User: The target is the bacterial small ribosomal subunit protein bS6.

Target sequence: MRPYELMVLIHPDTEEVKAQVDEISEVIKGLGGEFLKADIWGKRRLAYPVNKQIEGYYALLDFNLEPSKVSEIDRLLKLRDRVLRHLIVRLDEE

Starting binder: MRAEEAADAIMELVEQNPDEGELKIYFALLALILKKRGESRSFVEEVYRLIKRRASSKSPETRENIRAAFEFALKELEAQ

Folding the sequences together gives this model.
């Protein structure tokens, strides 16, 4: 397994943001990953409009996963209607 | 974190010849991740340099959009 960090941008009209984040953590675990933590930043003004939204919720999720499964996380997140954008970064230490 | 890993995070998008808006969105997401992790401005500039080098075969328009999106992301990083 390798360490990753996922930034998700969640639609500002979402009523239970923590529930959305918890569901994403379950997706990670379902692929054999180890969910480490989530940091929900709250609703913030966006630096640039996304799907005509000027606000959104940021959340950072730290996890371990097999590199071969990262494309599946990427695919599954694209299917979630409350997730506007996401970015996954590999956190390898020297 | 290594600069190459951070650059890799958005290279699939760059290869798809994205418009300026998509580049701004993703560069801002990357900048927020790097800022949260405490990475220096010089590290962020190294990530940009790698992306620019990897995109050197792209059209002049795509290369200018990358430059503009990076300047945008730097402003967001420093504003907060």
């Amino acid at each position: 397994m390798r360490p990753y960090e996922l930034m998700v941008l969640i639609h500002p009209d979402t009523e239970e943001v923590k529930a959305q984040v918890d569901e994403i953590s379950e997706v990670i675990k379902g692929l054999g990953g180890e969910f480490l933590k989530a940091d929900i930043w709250g609703k913030r003004r966006l630096a640039y409009p996304v799907n005509k939204q000027i606000e959104g919720y940021y959340a950072l999720l730290d996890f371990n996963l097999e590199p071969s499964k990262v494309s599946e996380i990427d695919r599954l997140l694209k299917l979630r209607d409350r997730v506007l954008r996401h970015l996954i970064v590999r956190l390898d230490e020297e | 974190m290594r600069a190459e890993e951070a650059a890799d995070a958005i290279m699939e998008l760059v290869e798809q010849n994205p418009d300026e808006g998509e580049l701004k969105i993703y560069f801002a997401l990357l900048a927020l991740i790097l800022k949260k992790r405490g990475e220096s401005r010089s590290f962020v500039e190294e990530v940009y340099r790698l992306i620019k080098r990897r995109a050197s075969s792209k059209s002049p328009e795509t290369r200018e959009n990358i430059r503009a999106a990076f300047e945008f992301a730097l402003k967001e990083l420093e504003a907060q």

All structures and effects discussed here are computed predictions, judged at the binding interface, rather than measurements. What does K36N do in the binder?

Advisor: This variant is superior to the starting design by the score and becomes the reference. In the binder's second helix, K36 forms a salt bridge with target D39 and rests against W41 and L60. Asparagine gives up the bridge but keeps the other two contacts, while binder L29 and L32 both gain contact with target M7. The shorter, neutral side chain may let the helix settle better against this hydrophobic surface.

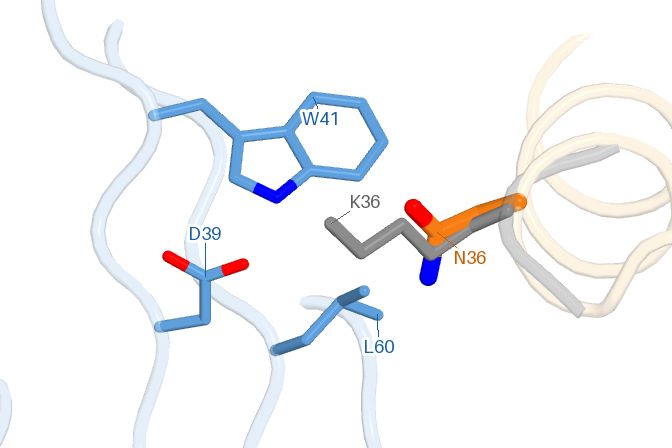
K36N is shown with target D39, W41 and L60, with the old side chain in gray, the new one in orange and target residues in blue. The close-ups each come from a single predicted structure, whose polar contacts are dashed; a bond that most other predictions lack is treated as absent in the text.

User: What about L29Q, in the same helix?

Advisor: By the score it is far inferior to the reference. Glutamine touches the same target residues as leucine, M7, Y58 and L87, but the binder shifts, and its A9 and I10 lose contact with target V89 and L87. The likely cost is placing a polar amide in a largely nonpolar patch.

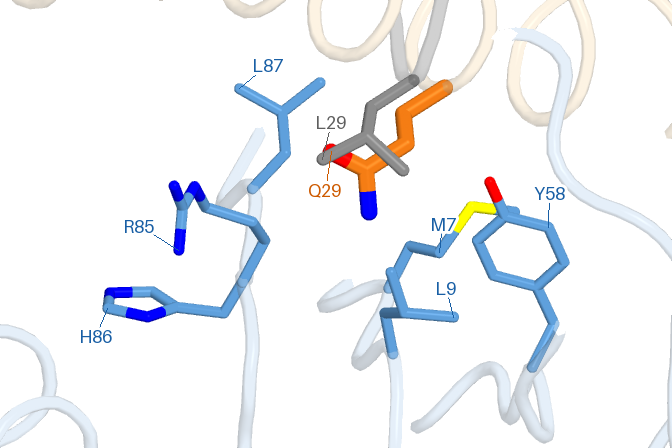
L29Q is shown with target M7, L9, Y58, R85, H86 and L87.

User: How does Y26M fare together with E39K and S42E?

Advisor: The combination is inferior by the score. Binder Y26 lies against target R85. Methionine keeps that contact and adds L87, but binder I25 loses target Y48. Binder positions 39, in a loop, and 42, in the third helix, make no lasting contact with the target before or after. Losing the aromatic ring may matter, though its effect cannot be separated from the two charge changes.

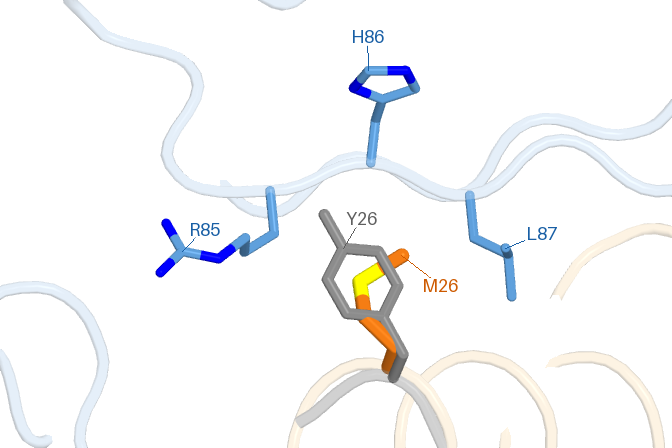
Y26M is shown with target R85, H86 and L87.

User: And R37Y?

Advisor: The score makes this variant far inferior. R37, in the binder's second helix, forms a salt bridge with target E5 and leans on L91. With tyrosine there, the prediction cannot place the binder reliably, so there are no new contacts to interpret. A bulky, rigid ring may fit poorly where a flexible chain sits.

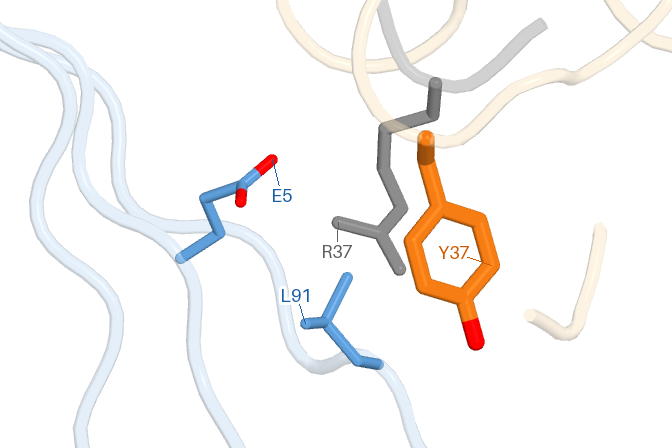
R37Y is shown with target E5 and L91.

User: What happens with E5Q, Y26K and E76D in the binder?

Advisor: Together they are far inferior by the score. Q5 in the first helix still touches target R90, and D76 in the fourth still touches A47. K26 trades tyrosine's contact with R85 for a hydrogen bond to the H86 backbone. Binder I25 and L29 pick up target R85 and H86, but A9 and I10 lose V89 and L87. A lysine near positively charged R85 could be unfavorable, although any of the three substitutions may contribute.

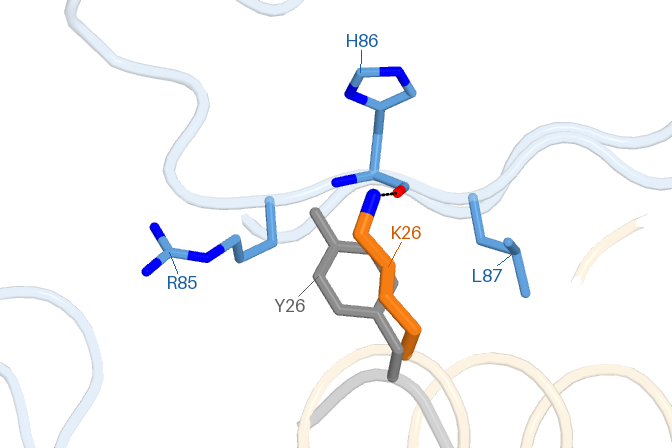
Y26K is shown with target R85, H86 and L87.

User: What about E5H with K24L and V44L?

Advisor: This variant comes out superior by the score and becomes the reference, so all three substitutions are carried forward with K36N. Binder H5 keeps glutamate's contact with target R90, L24 keeps lysine's contact with Y48, and position 44 stays off the interface. Binder M1 gains a backbone-to-backbone hydrogen bond with target L91, while A9, I10 and L32 lose contacts with V89, L87 and M7, respectively.

Histidine removes a negative charge near the target's acidic tail, and leucine offers Y48 a nonpolar partner. Both are plausible benefits, but no substitution can take the credit alone.

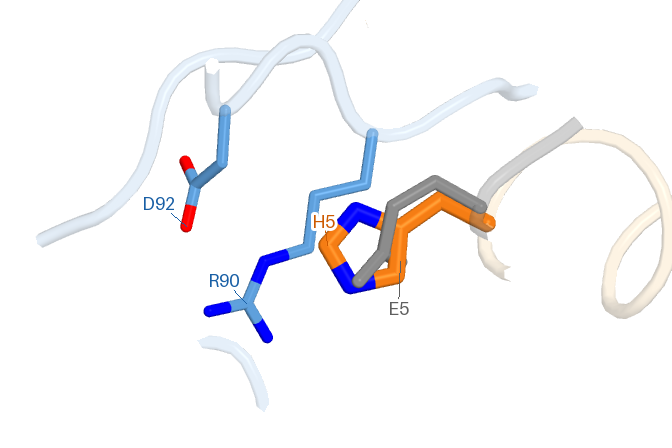
E5H is shown with target R90 and D92.

User: How do L29M, E45K and F70Y compare with that reference?

Advisor: They are level with it by the score, and the reference stays. Binder M29 retains target M7, Y58 and L87 and extends to R85 and H86. Binder Y26 gains a hydrogen bond to the H86 backbone and L32 regains M7, but L30 loses L87. Positions 45 and 70 do not engage the target. Unlike glutamine, methionine keeps position 29 nonpolar, which may explain why it is tolerated here.

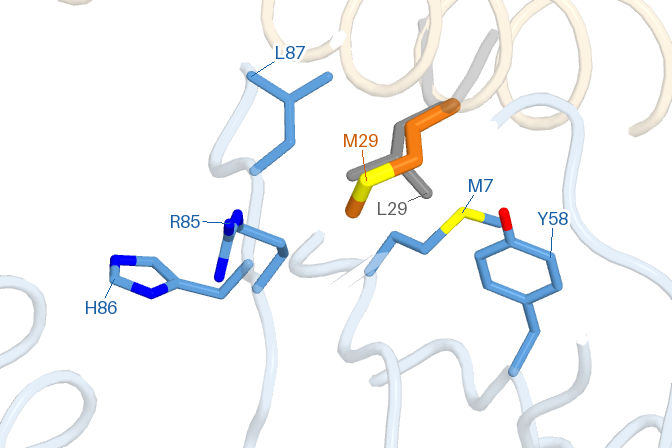
L29M is shown with target M7, Y58, R85, H86 and L87.

User: What does L32K do?

Advisor: It leaves the score essentially unchanged. L32, in the binder's second helix, sits against target W41 and Y58, and lysine keeps both while adding M7. Its long carbon chain can probably stand in for leucine along the aromatic rings, with the charged tip left in water.

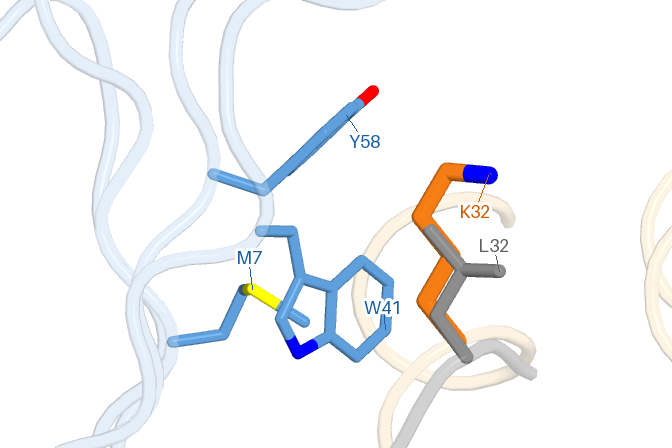
L32K is shown with target M7, W41 and Y58.

User: And reversing a charge with R37E?

Advisor: The variant is neither superior nor inferior by the score. The salt bridge with target E5 disappears, and glutamate sits near the negative charges of E5 and D62 while touching E5 and L91. Elsewhere, binder I25, L29 and L32 gain target A47, H86 and M7, and binder E12 is no longer close to acidic D74. These changes may offset the repulsion. The bridge thus appears dispensable, so its loss alone is unlikely to explain R37Y.

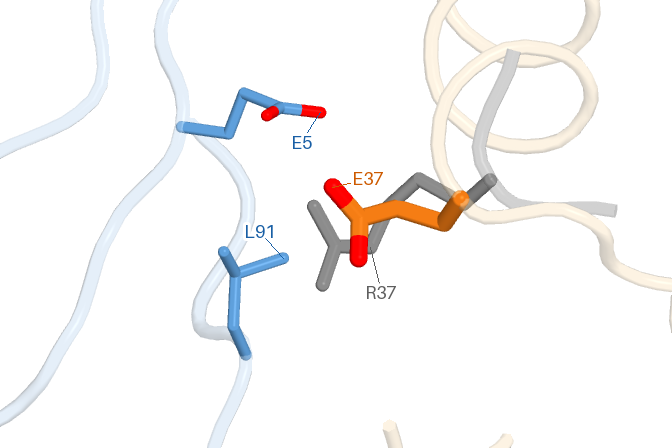
R37E is shown with target E5 and L91.

User: What about F72W?

Advisor: By the score it matches the reference. In the binder's fourth helix, either ring touches target A47, and the only added contact is between binder L32 and target M7. The larger ring finds no new partner on this loop.

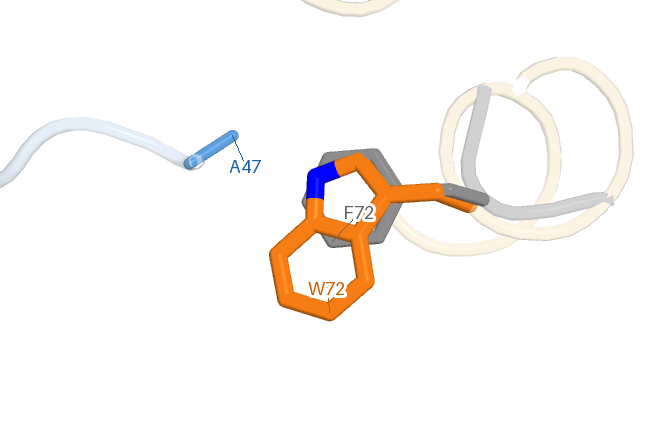
F72W is shown with target A47.

User: Does A6V change anything?

Advisor: The score is about the same. A6, in the binder's first helix, only grazes target V89, and valine makes no persistent contact. Target V89 loses binder M1 but gains I33, while binder L29 adds target R85 and H86. Contacts seem to be redistributed without net benefit.

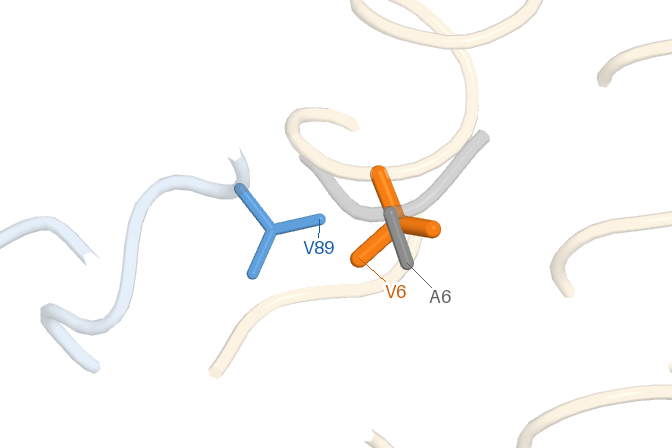
A6V is shown with target V89.

User: And A9M, one turn along?

Advisor: That variant is inferior by the score. Binder A9 just brushes target L87, I88 and V89, whereas methionine makes fuller contact with L87 and I88. The added contact does not explain the decline, though a long side chain may crowd the helix against this strand.

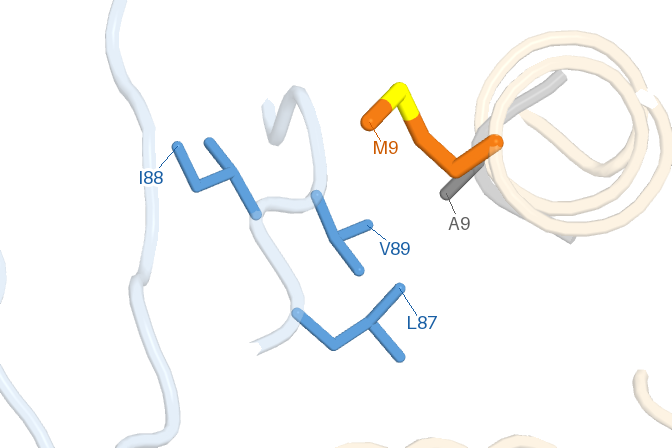
A9M is shown with target L87, I88 and V89.

User: What comes of I25T, L50I and I51V?

Advisor: The score rates the trio inferior to the reference. Binder I25, in the second helix, nestles against target L9 and V50. Threonine loses both and touches R85 instead, while binder L29 gains target H86. The smaller, polar side chain plausibly covers that hydrophobic patch less well. Binder positions 50 and 51 make no regular target contact, but changing them could affect the fold.

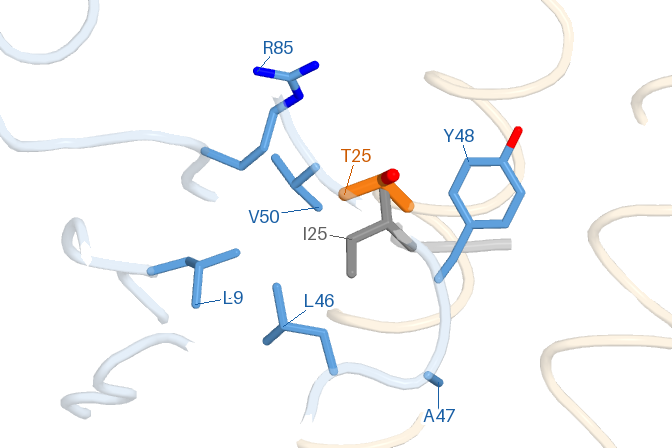
I25T is shown with target L9, L46, A47, Y48, V50 and R85.

User: How about G21S, L29M and R41E?

Advisor: This set ties with the reference by the score. Serine, in the binder's second helix, turns glycine's marginal contact with target Y48 into a fuller one. M29 keeps M7 and L87 and gains R85 and H86, but loses Y58. Binder L30 again loses target L87 as L32 gains M7, and binder position 41 stays clear of the target. Methionine again seems acceptable, with no evident advantage.

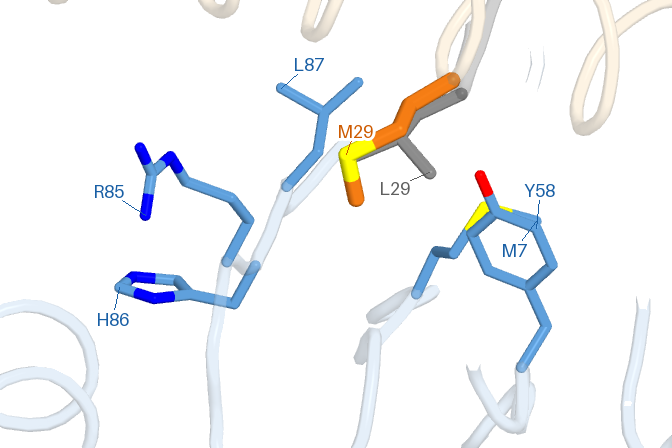
L29M is shown with target M7, Y58, R85, H86 and L87.

User: What do A9S, E12R and N36I do together?

Advisor: They give a variant that is inferior by the score. Binder S9 and R12 both form hydrogen bonds to the target's I88 backbone, and R12 replaces glutamate's like-charge pairing with D74 with a salt bridge. I36 keeps asparagine's contacts with W41 and L60. Binder I10, Q16 and L29 also gain interactions, while I33 loses target L87. The contacts do not readily explain the result, though new polar bonds may not repay the cost of shedding water.

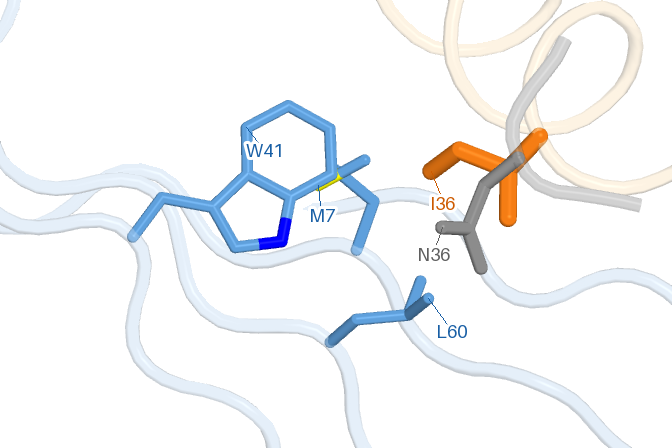
N36I is shown with target M7, W41 and L60.

User: And R2E, Q16H and Y26L?

Advisor: Measured against the reference, the predicted complex is inferior by the score. R2, in the binder's opening loop, lies along target E93 and E94, whereas glutamate only skims D92, E93 and E94, perhaps because it is repelled. H16 loses glutamine's faint contact with K78. L26 keeps target L87 but loses R85, and binder E22 loses its salt bridge to R85 too. Either the acidic tail or the R85 site could account for the decline.

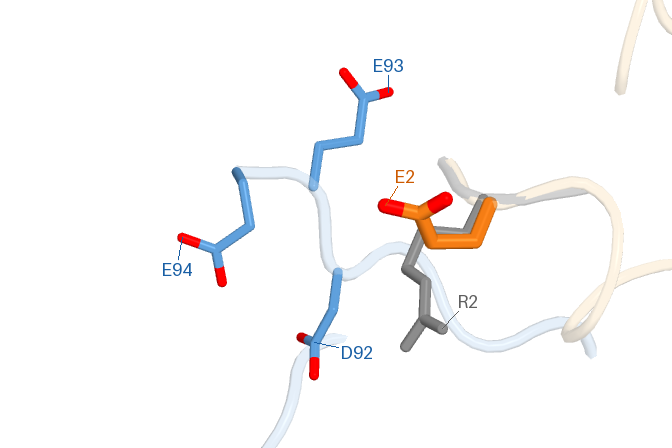
R2E is shown with target D92, E93 and E94.

User: Which design is best overall, and what does this target want from a binder?

Advisor: The best carries K36N, E5H, K24L and V44L. It is superior to the start by the score, and its interface is predicted with confidence.

Final binder: MRAEHAADAIMELVEQNPDEGELLIYFALLALILKNRGESRSFLEEVYRLIKRRASSKSPETRENIRAAFEFALKELEAQ

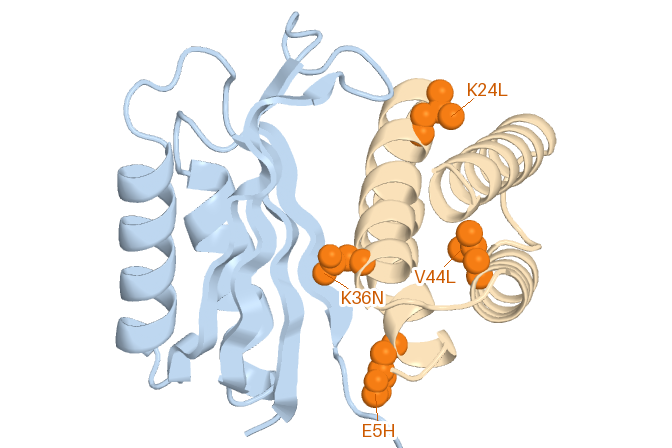
The whole final complex is shown with the target in pale blue, the binder in pale orange and side chains that differ from the start as orange spheres.

The predictions favor a hydrophobic second helix laid across the target's strands. Binder L29, L30 and I33 cover target L87, with L29 and I33 also reaching M7, and I25 meets L9 and V50. Position 29 appears to need a nonpolar side chain, leucine or methionine, while position 32 accepts leucine or lysine against W41 and Y58. Neutral asparagine is favored over lysine at 36.

Around this center, the favored design has binder L24 against target Y48, Y26 and E22 at R85, F72 at A47, and M1, R2 and H5 along the target's C-terminal stretch. The support for H5 and L24 is joint, and the case for keeping R2, I25 and Y26 also rests on combined substitutions.

The predictions argue most clearly against glutamine at binder position 29, tyrosine at 37 and methionine at 9. Extra contacts and salt bridges do not in themselves make a design superior.